An exposed phenylalanine marks this largely helical site on the putative mRNA interferase YoeB. Four hydrophobic side chains of the starting 64-residue minibinder gather around it.

Target sequence: MNFATRLDLNKRPKKKAKSKTRRESVFQTEFREDLKYWVETDRKAALRIFQLIEAIMRDPFQGIGKPEPLKFLGSGVWSRRITQEHRIVYVVGHERVDFVQARYHY

Starting binder: MKIKDLKGLDFRNEKNAEIIADFMLDLLDGAIGEDLEEFLKKHPDYREFFLSMIEFLKKDEKDF

Predicted structure:
Amino acid sequence: MNFATRLDLNKRPKKKAKSKTRRESVFQTEFREDLKYWVETDRKAALRIFQLIEAIMRDPFQGIGKPEPLKFLGSGVWSRRITQEHRIVYVVGHERVDFVQARYHY
Amino acid sequence: MKIKDLKGLDFRNEKNAEIIADFMLDLLDGAIGEDLEEFLKKHPDYREFFLSMIEFLKKDEKDF
């Protein structure tokens, strides 16, 4: 287990009263690499991505970044704008959100 | 790894970008089980590093 990735793993082993409005997050490998790229090269973009993730987890369908369904990629696939050239791509499931990509756009 | 090991990190160092990115995602993953503000209240050492990181990310990259 990556310590930096799962700082509160020990606080999650048992289910507490969970919020009905929150899904679990999954950050796929490409998304992690894209975030590392932004931390290295464009600090404002890295901060924007942090804010977008918070907003997505609060409401995956509304909020900042002009949420847009990408139906040609599959059911539940959405994007939000980091900049004019770059998007976060994420997949909304019933109990989780998978963050797939944080660089480039379709 | 302890949170005190994150103090004094050079955010401009390429090797530290991975650590910083992982920390950002660890905070958000932890907060998904609870609000980020509530998480940081329970973990003041992480709050201090988080605030330092946010200050760094807001500055122009020419500042240091």

That residue is target Phe50, and its partners are binder Met24, Leu28, Leu36 and the binder's own Phe50. The binder's first helix also covers target Leu35 and Val39, while its third reaches target Arg43 and Leu47. All mutations are in the binder. The structures and binding effects are computed and would need confirming by experiment.

## Trial 1: Positions 43 and 46

His43→Asn + Tyr46→Phe changes a loop residue and a third-helix residue, neither in steady contact with the target. The pair is predicted to hinder binding severely. No reliable pose emerges, which direct contacts cannot explain.

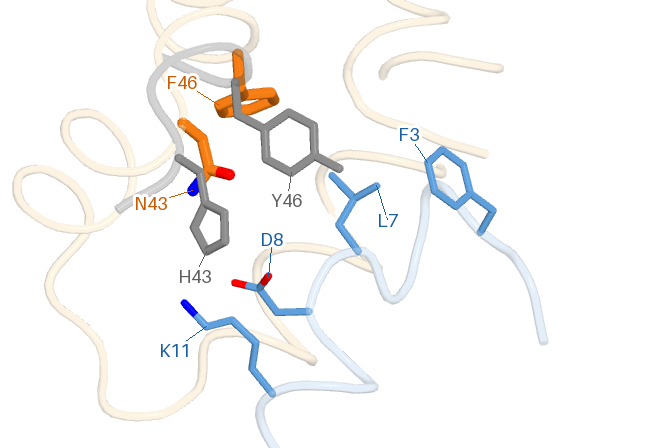
His43→Asn + Tyr46→Phe overlaid on the earlier pose, with old side chains gray, new ones orange, and target Phe3, Leu7, Asp8 and Lys11 blue. In every panel, a dashed line is a polar contact in that particular model; the discussion ignores those that don't recur across predictions.

## Trial 2: Positions 17 and 49

In Ala17→Pro + Phe49→Val, the first-helix alanine rests on target Val39 and Glu40, while Phe49 has no steady target partner. Predicted binding improves, and both mutations are kept. Pro17 holds the same contacts, but the pose shifts, bringing binder Met53 onto target Phe50 and taking binder Ile32 off target Met57. Proline may suit the start of this helix, though either mutation could be responsible.

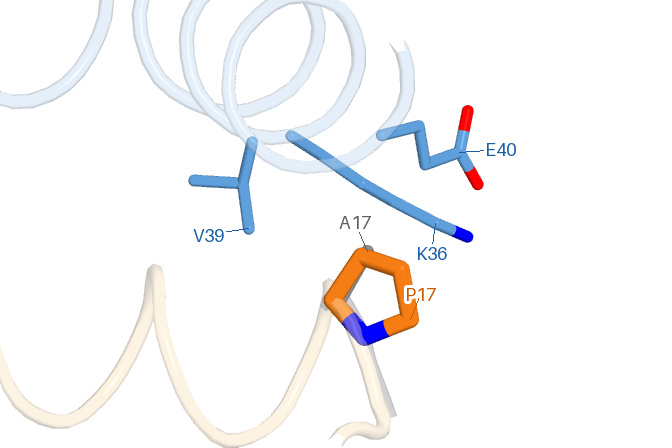
Ala17→Pro beside target Lys36, Val39 and Glu40.

## Trial 3: Positions 17, 29 and 32

Pro17→Asp + Asp29→Tyr + Ile32→Pro alters the contact with target Val39 and Glu40, a hydrogen bond to target Ser25, and a now disengaged loop residue. The modelled interaction loses much of its strength. There is no dependable pose; repulsion between Asp17 and target Glu40 is one possible cause.

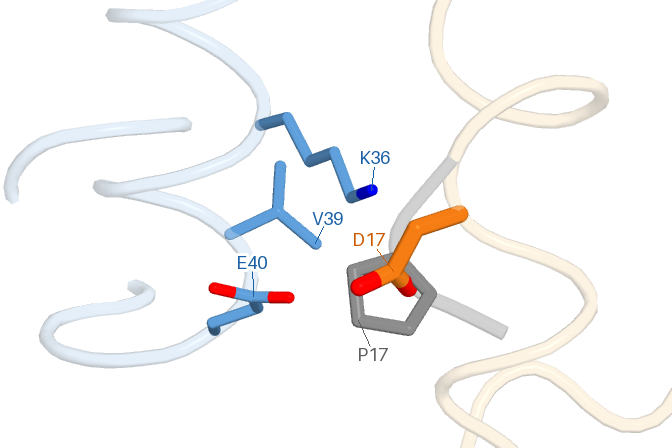
Pro17→Asp overlaid on the earlier pose, near target Lys36, Val39 and Glu40.

## Trial 4: Positions 34 and 50

Glu34→Phe + Phe50→Pro replaces a loop residue without steady target contact and the ring that meets target Phe50. This binder is expected to be far looser than the running best. It finds no convincing pose, perhaps because proline both removes the ring and disrupts the third helix.

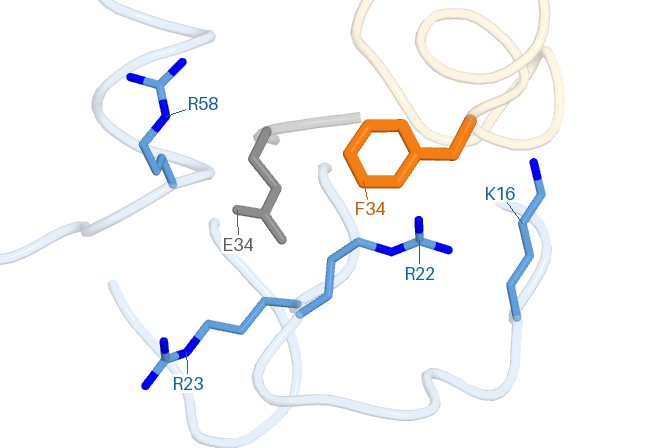
Glu34→Phe overlaid on the earlier pose, near target Lys16, Arg22, Arg23 and Arg58.

## Trial 5: Positions 9 and 32

Leu9→Ile + Ile32→Arg changes two loop residues, neither steadily touching the target. The pair helps predicted binding and is carried forward. Binder Arg32 now lies against target Arg22 and Glu24, although binder Glu18 loses its salt bridge to target Lys36. Ile9 gains no contact, so arginine's long reach is the likelier explanation, though it is not tested alone.

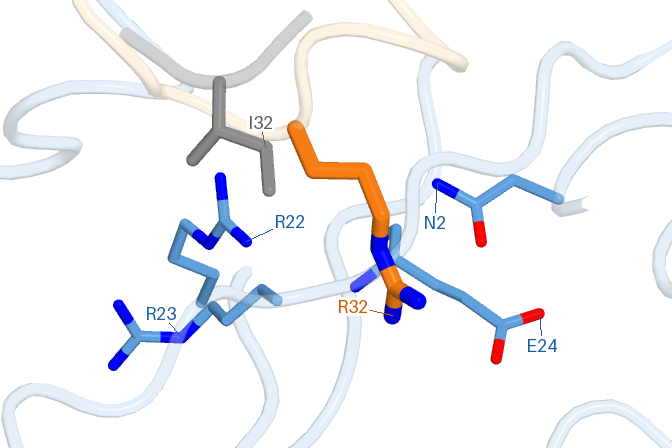
Ile32→Arg near target Arg22, Arg23 and Glu24, with the old binder overlaid on the new pose.

## Trial 6: Positions 17 and 29

Pro17→Ala + Asp29→Tyr restores alanine against target Val39 and Glu40 and replaces the partner of target Ser25. It appears to impair modelled binding badly. Ala17 keeps its contacts, but Tyr29 only grazes target Glu24 and Ser25. Binder Arg32 also leaves target Arg22, and Met53 leaves target Phe50. The bulky ring probably fits this polar spot poorly.

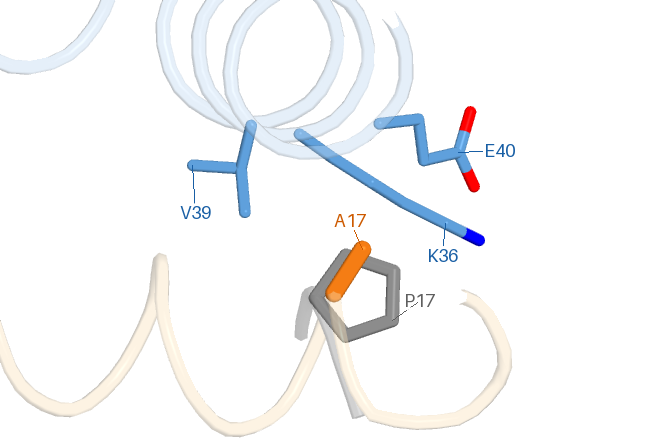
Pro17→Ala beside target Lys36, Val39 and Glu40.

## Trial 7: Positions 25 and 46

In Leu25→Ile + Tyr46→Phe, the first-helix leucine nestles among target Phe27, Arg32 and Leu35, while the tyrosine lies off the interface. The computed interaction weakens greatly. Ile25 keeps those neighbours, but the pose shifts: binder Met24 gains target Ala46, and binder Asp22 loses its salt bridge to target Arg32. Isoleucine's branching near the backbone may fit badly, or the binder may need the tyrosine hydroxyl internally.

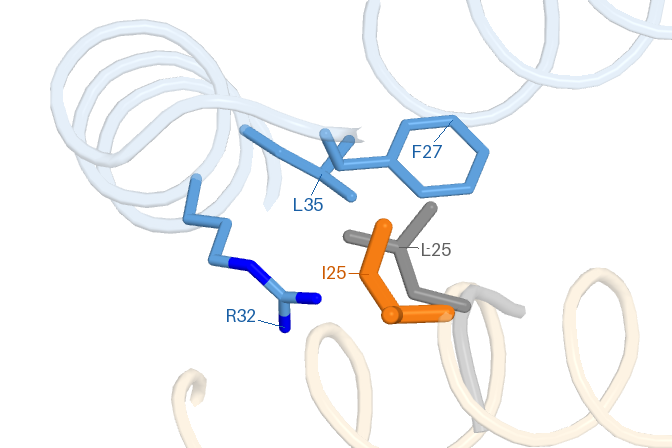
Leu25→Ile among target Phe27, Arg32 and Leu35, with the old binder overlaid on the new pose.

## Trial 8: Positions 21 and 27

Ala21→Ser + Leu27→Phe changes an alanine against target Leu35 and Lys36 and a leucine against target Phe50. The prediction is on par with the running best, which stays. Ser21 retains only Leu35, Phe27 still meets Phe50, and binder Leu57 slips off target Arg43. Staying small at 21 and hydrophobic at 27 seems tolerable.

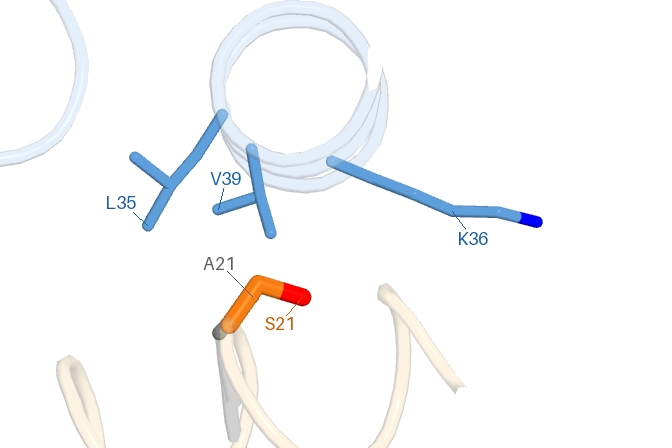
Ala21→Ser near target Leu35, Lys36 and Val39, with the old binder overlaid on the new pose.

## Trial 9: Positions 28 and 60

Leu28→Ala + Asp60→Ile trims a leucine touching target Phe50, Ile53 and Glu54 and removes a loop's salt bridge to target Arg43. This strongly hinders predicted binding. The binder adopts a different pose, with Ala28 missing Glu54 and Ile60 lying on target Gln51 and Glu54. Losing both hydrophobic bulk and a charge pair plausibly unseats it.

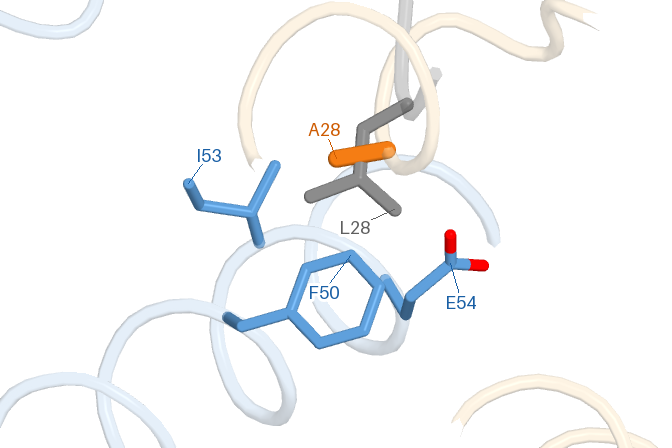
Leu28→Ala beside target Phe50, Ile53 and Glu54.

## Trial 10: Positions 26 and 29

Asp26→Glu + Asp29→Ser changes two first-helix aspartates, of which only Asp29 steadily engages the target, at Ser25. Modelled binding appears greatly impaired. Ser29 keeps the hydrogen bond, yet the pose shifts. The binder's N-terminal stretch gains contacts, while its Arg32 leaves target Arg22 and Glu24 and its Leu36 leaves target Phe50. A hydrogen bond alone may not preserve the alignment.

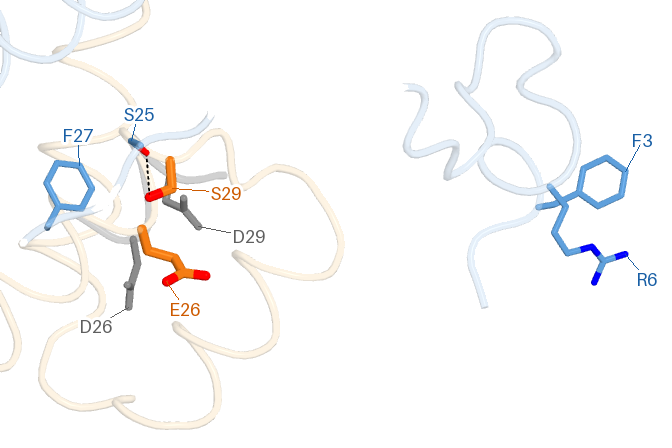
Asp26→Glu + Asp29→Ser near target Phe3, Arg6, Ser25 and Phe27.

## Trial 11: Positions 29 and 57

Asp29→Trp + Leu57→Tyr enlarges the partner of target Ser25 and a third-helix leucine on target Arg43 and Leu47. The predicted interaction loses considerable strength. Tyr57 keeps its neighbours, but Trp29 hydrogen-bonds to target Glu24 instead. In the shifted pose, binder Phe56 loses its backbone hydrogen bond to Arg43, and binder Lys58 leaves Leu47. Either ring could be displacing the binder.

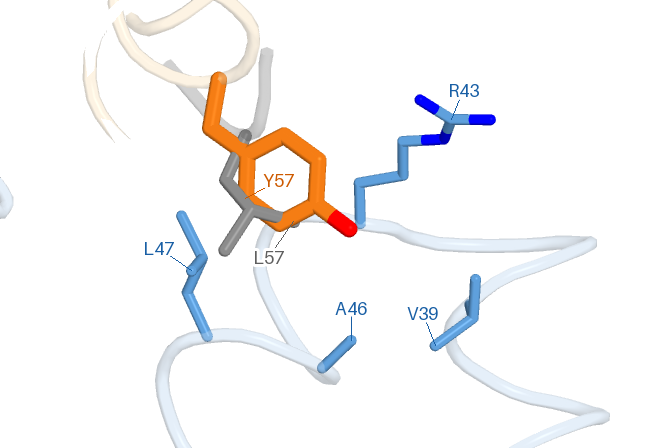
Leu57→Tyr near target Val39, Arg43, Ala46 and Leu47, with the old binder overlaid on the new pose.

## Trial 12: Positions 17 and 21

Pro17→Tyr + Ala21→Asp replaces two compact residues that together cover target Leu35, Lys36, Val39 and Glu40. The binder is predicted to be much looser. No trustworthy pose remains; pressing a carboxylate against Leu35 would probably be costly, and tyrosine may add crowding.

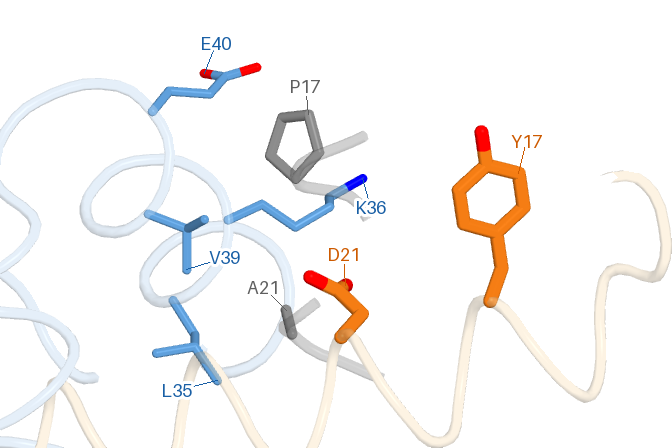
Pro17→Tyr + Ala21→Asp overlaid on the earlier pose, against target Leu35, Lys36, Val39 and Glu40.

## Trial 13: Positions 27 and 56

In Leu27→Met + Phe56→Pro, the leucine touches target Phe50, while the phenylalanine holds target Arg43 through packing and a backbone hydrogen bond. The pair sharply hinders computed binding. Met27 keeps its contact, but Pro56 has no steady one, and the shifted binder's Met53 and Lys58 leave target Phe50 and Leu47. Proline probably distorts the end of the third helix.

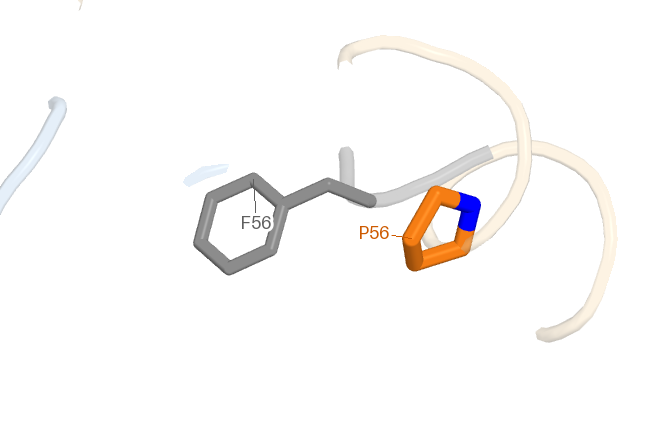
Phe56→Pro with the old binder overlaid on the new pose and no target residue close enough to draw.

## Trial 14: Positions 32 and 60

Arg32→Gln + Asp60→Gln neutralizes two loop residues, one on target Arg22 and Glu24, the other salt-bridged to target Arg43. It appears to impair predicted binding. Gln32 merely brushes target Arg22 and Arg23, and Gln60 hardly reaches target Lys44, suggesting that charge matters at one or both positions.

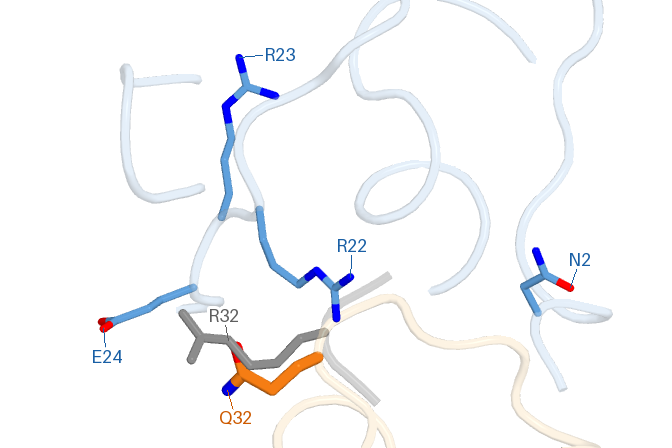
Arg32→Gln beside target Asn2, Arg22, Arg23 and Glu24.

## Trial 15: Positions 12, 30 and 58

In Arg12→Asp + Gly30→Lys + Lys58→Glu, only Lys58 has a steady partner, target Leu47. The modelled interaction keeps roughly the strength of the running best, and the mutations are not retained. Glu58 packs against target Asn2 and Phe3 and hydrogen-bonds to the backbone of Phe3 and Ala4. Binder Met24 gains target Ala46 while Met53 loses target Phe50, so gains and losses may cancel.

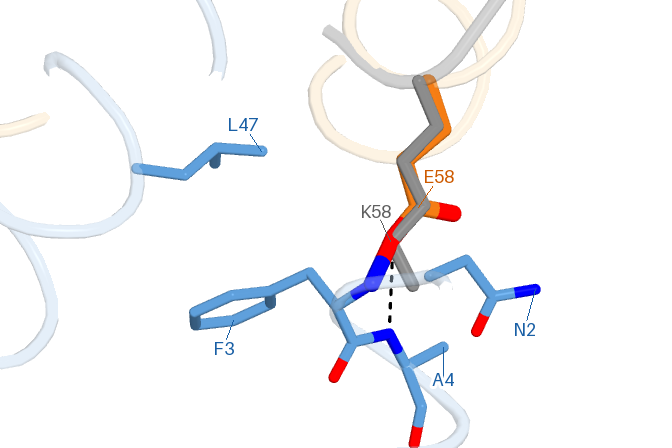
Lys58→Glu near target Asn2, Phe3, Ala4 and Leu47, with the old binder overlaid on the new pose.

## Trial 16: Positions 24, 56 and 60

Met24→Ile + Phe56→Trp + Asp60→Leu changes the methionine spanning target Leu35 and Phe50, plus two partners of target Arg43. The binder is expected to be looser than the running best. Packing persists, and Trp56 also reaches target Val39, but Arg43 loses the backbone hydrogen bond and the salt bridge. Nonpolar contact may be a poor substitute for these.

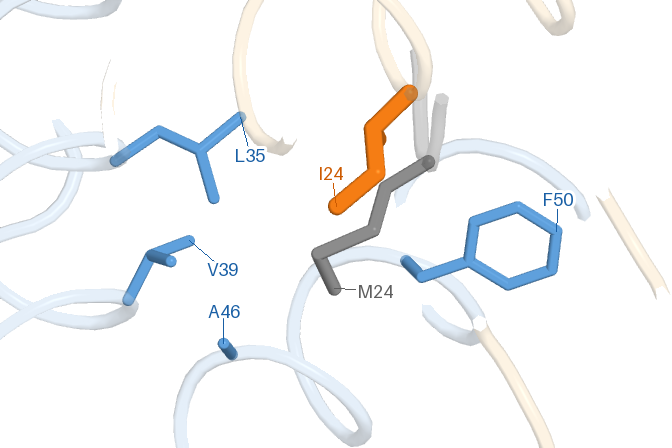
Met24→Ile among target Leu35, Val39, Ala46 and Phe50.

## Trial 17: Positions 30, 43 and 58

Gly30→Lys + His43→Asn + Lys58→Glu changes two residues off the interface and the lysine on target Leu47. The combination helps predicted binding and becomes the running best. Lys30 and Asn43 make no steady target contact and Glu58 only skims Leu47, so contacts do not explain the gain. Replacing glycine may steady the first helix, although Lys30 and Glu58 brought no net gain alongside Asp12. Asn43 being tolerated here casts suspicion on Tyr46→Phe in trial 1.

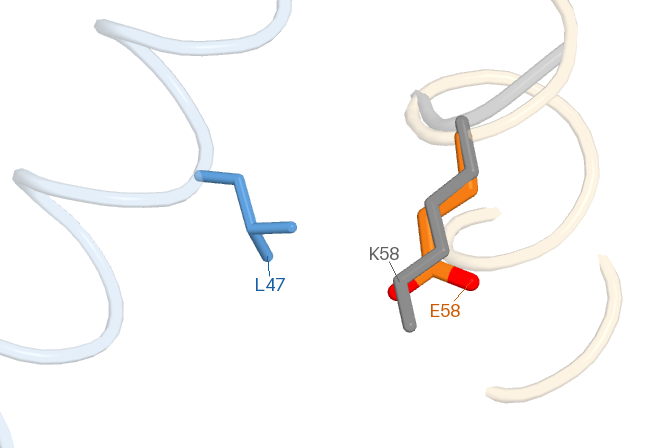
Lys58→Glu beside target Leu47.

## What the predictions favor

The overall best design comes from trial 17 and is predicted to bind far better than the start. It carries Leu9→Ile + Ala17→Pro + Gly30→Lys + Ile32→Arg + His43→Asn + Phe49→Val + Lys58→Glu.

Final binder: MKIKDLKGIDFRNEKNPEIIADFMLDLLDKARGEDLEEFLKKNPDYREVFLSMIEFLEKDEKDF

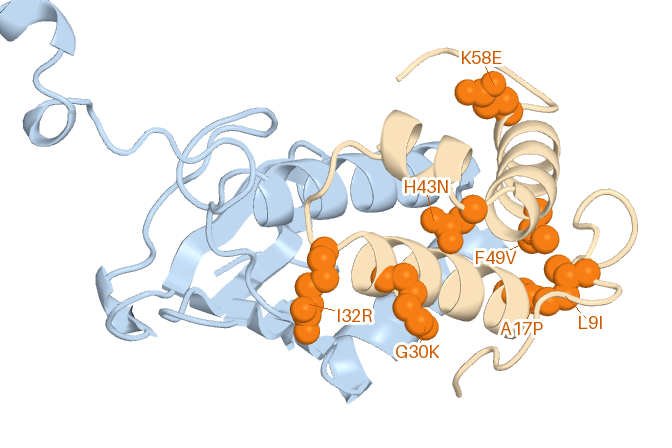
The final complex, with the target pale blue, the binder pale orange and side chains that differ from the start as orange spheres.

The predictions favor a hydrophobic collar around target Phe50, built from binder Met24, Leu27, Leu28, Leu36, Phe50 and Met53. Along the first helix they favor compact residues at 17 and 21, facing target Val39 and Leu35, and leucine at 25 against target Phe27.

At the polar edges, binder Asp22 pairs with target Arg32, Asp29 with target Ser25, and binder Arg32 lies on target Arg22 and Glu24. Binder Phe56 and Leu57 hold target Arg43. Aspartate also seems preferred at 60, although its salt bridge is not among the final design's contacts.

The models disfavor variants that replace Asp29, shrink Leu28, put a negative charge at 17 or 21, remove the Tyr46 hydroxyl, or place proline in the third helix. Each of these changes came with other mutations, so its individual cost remains an inference.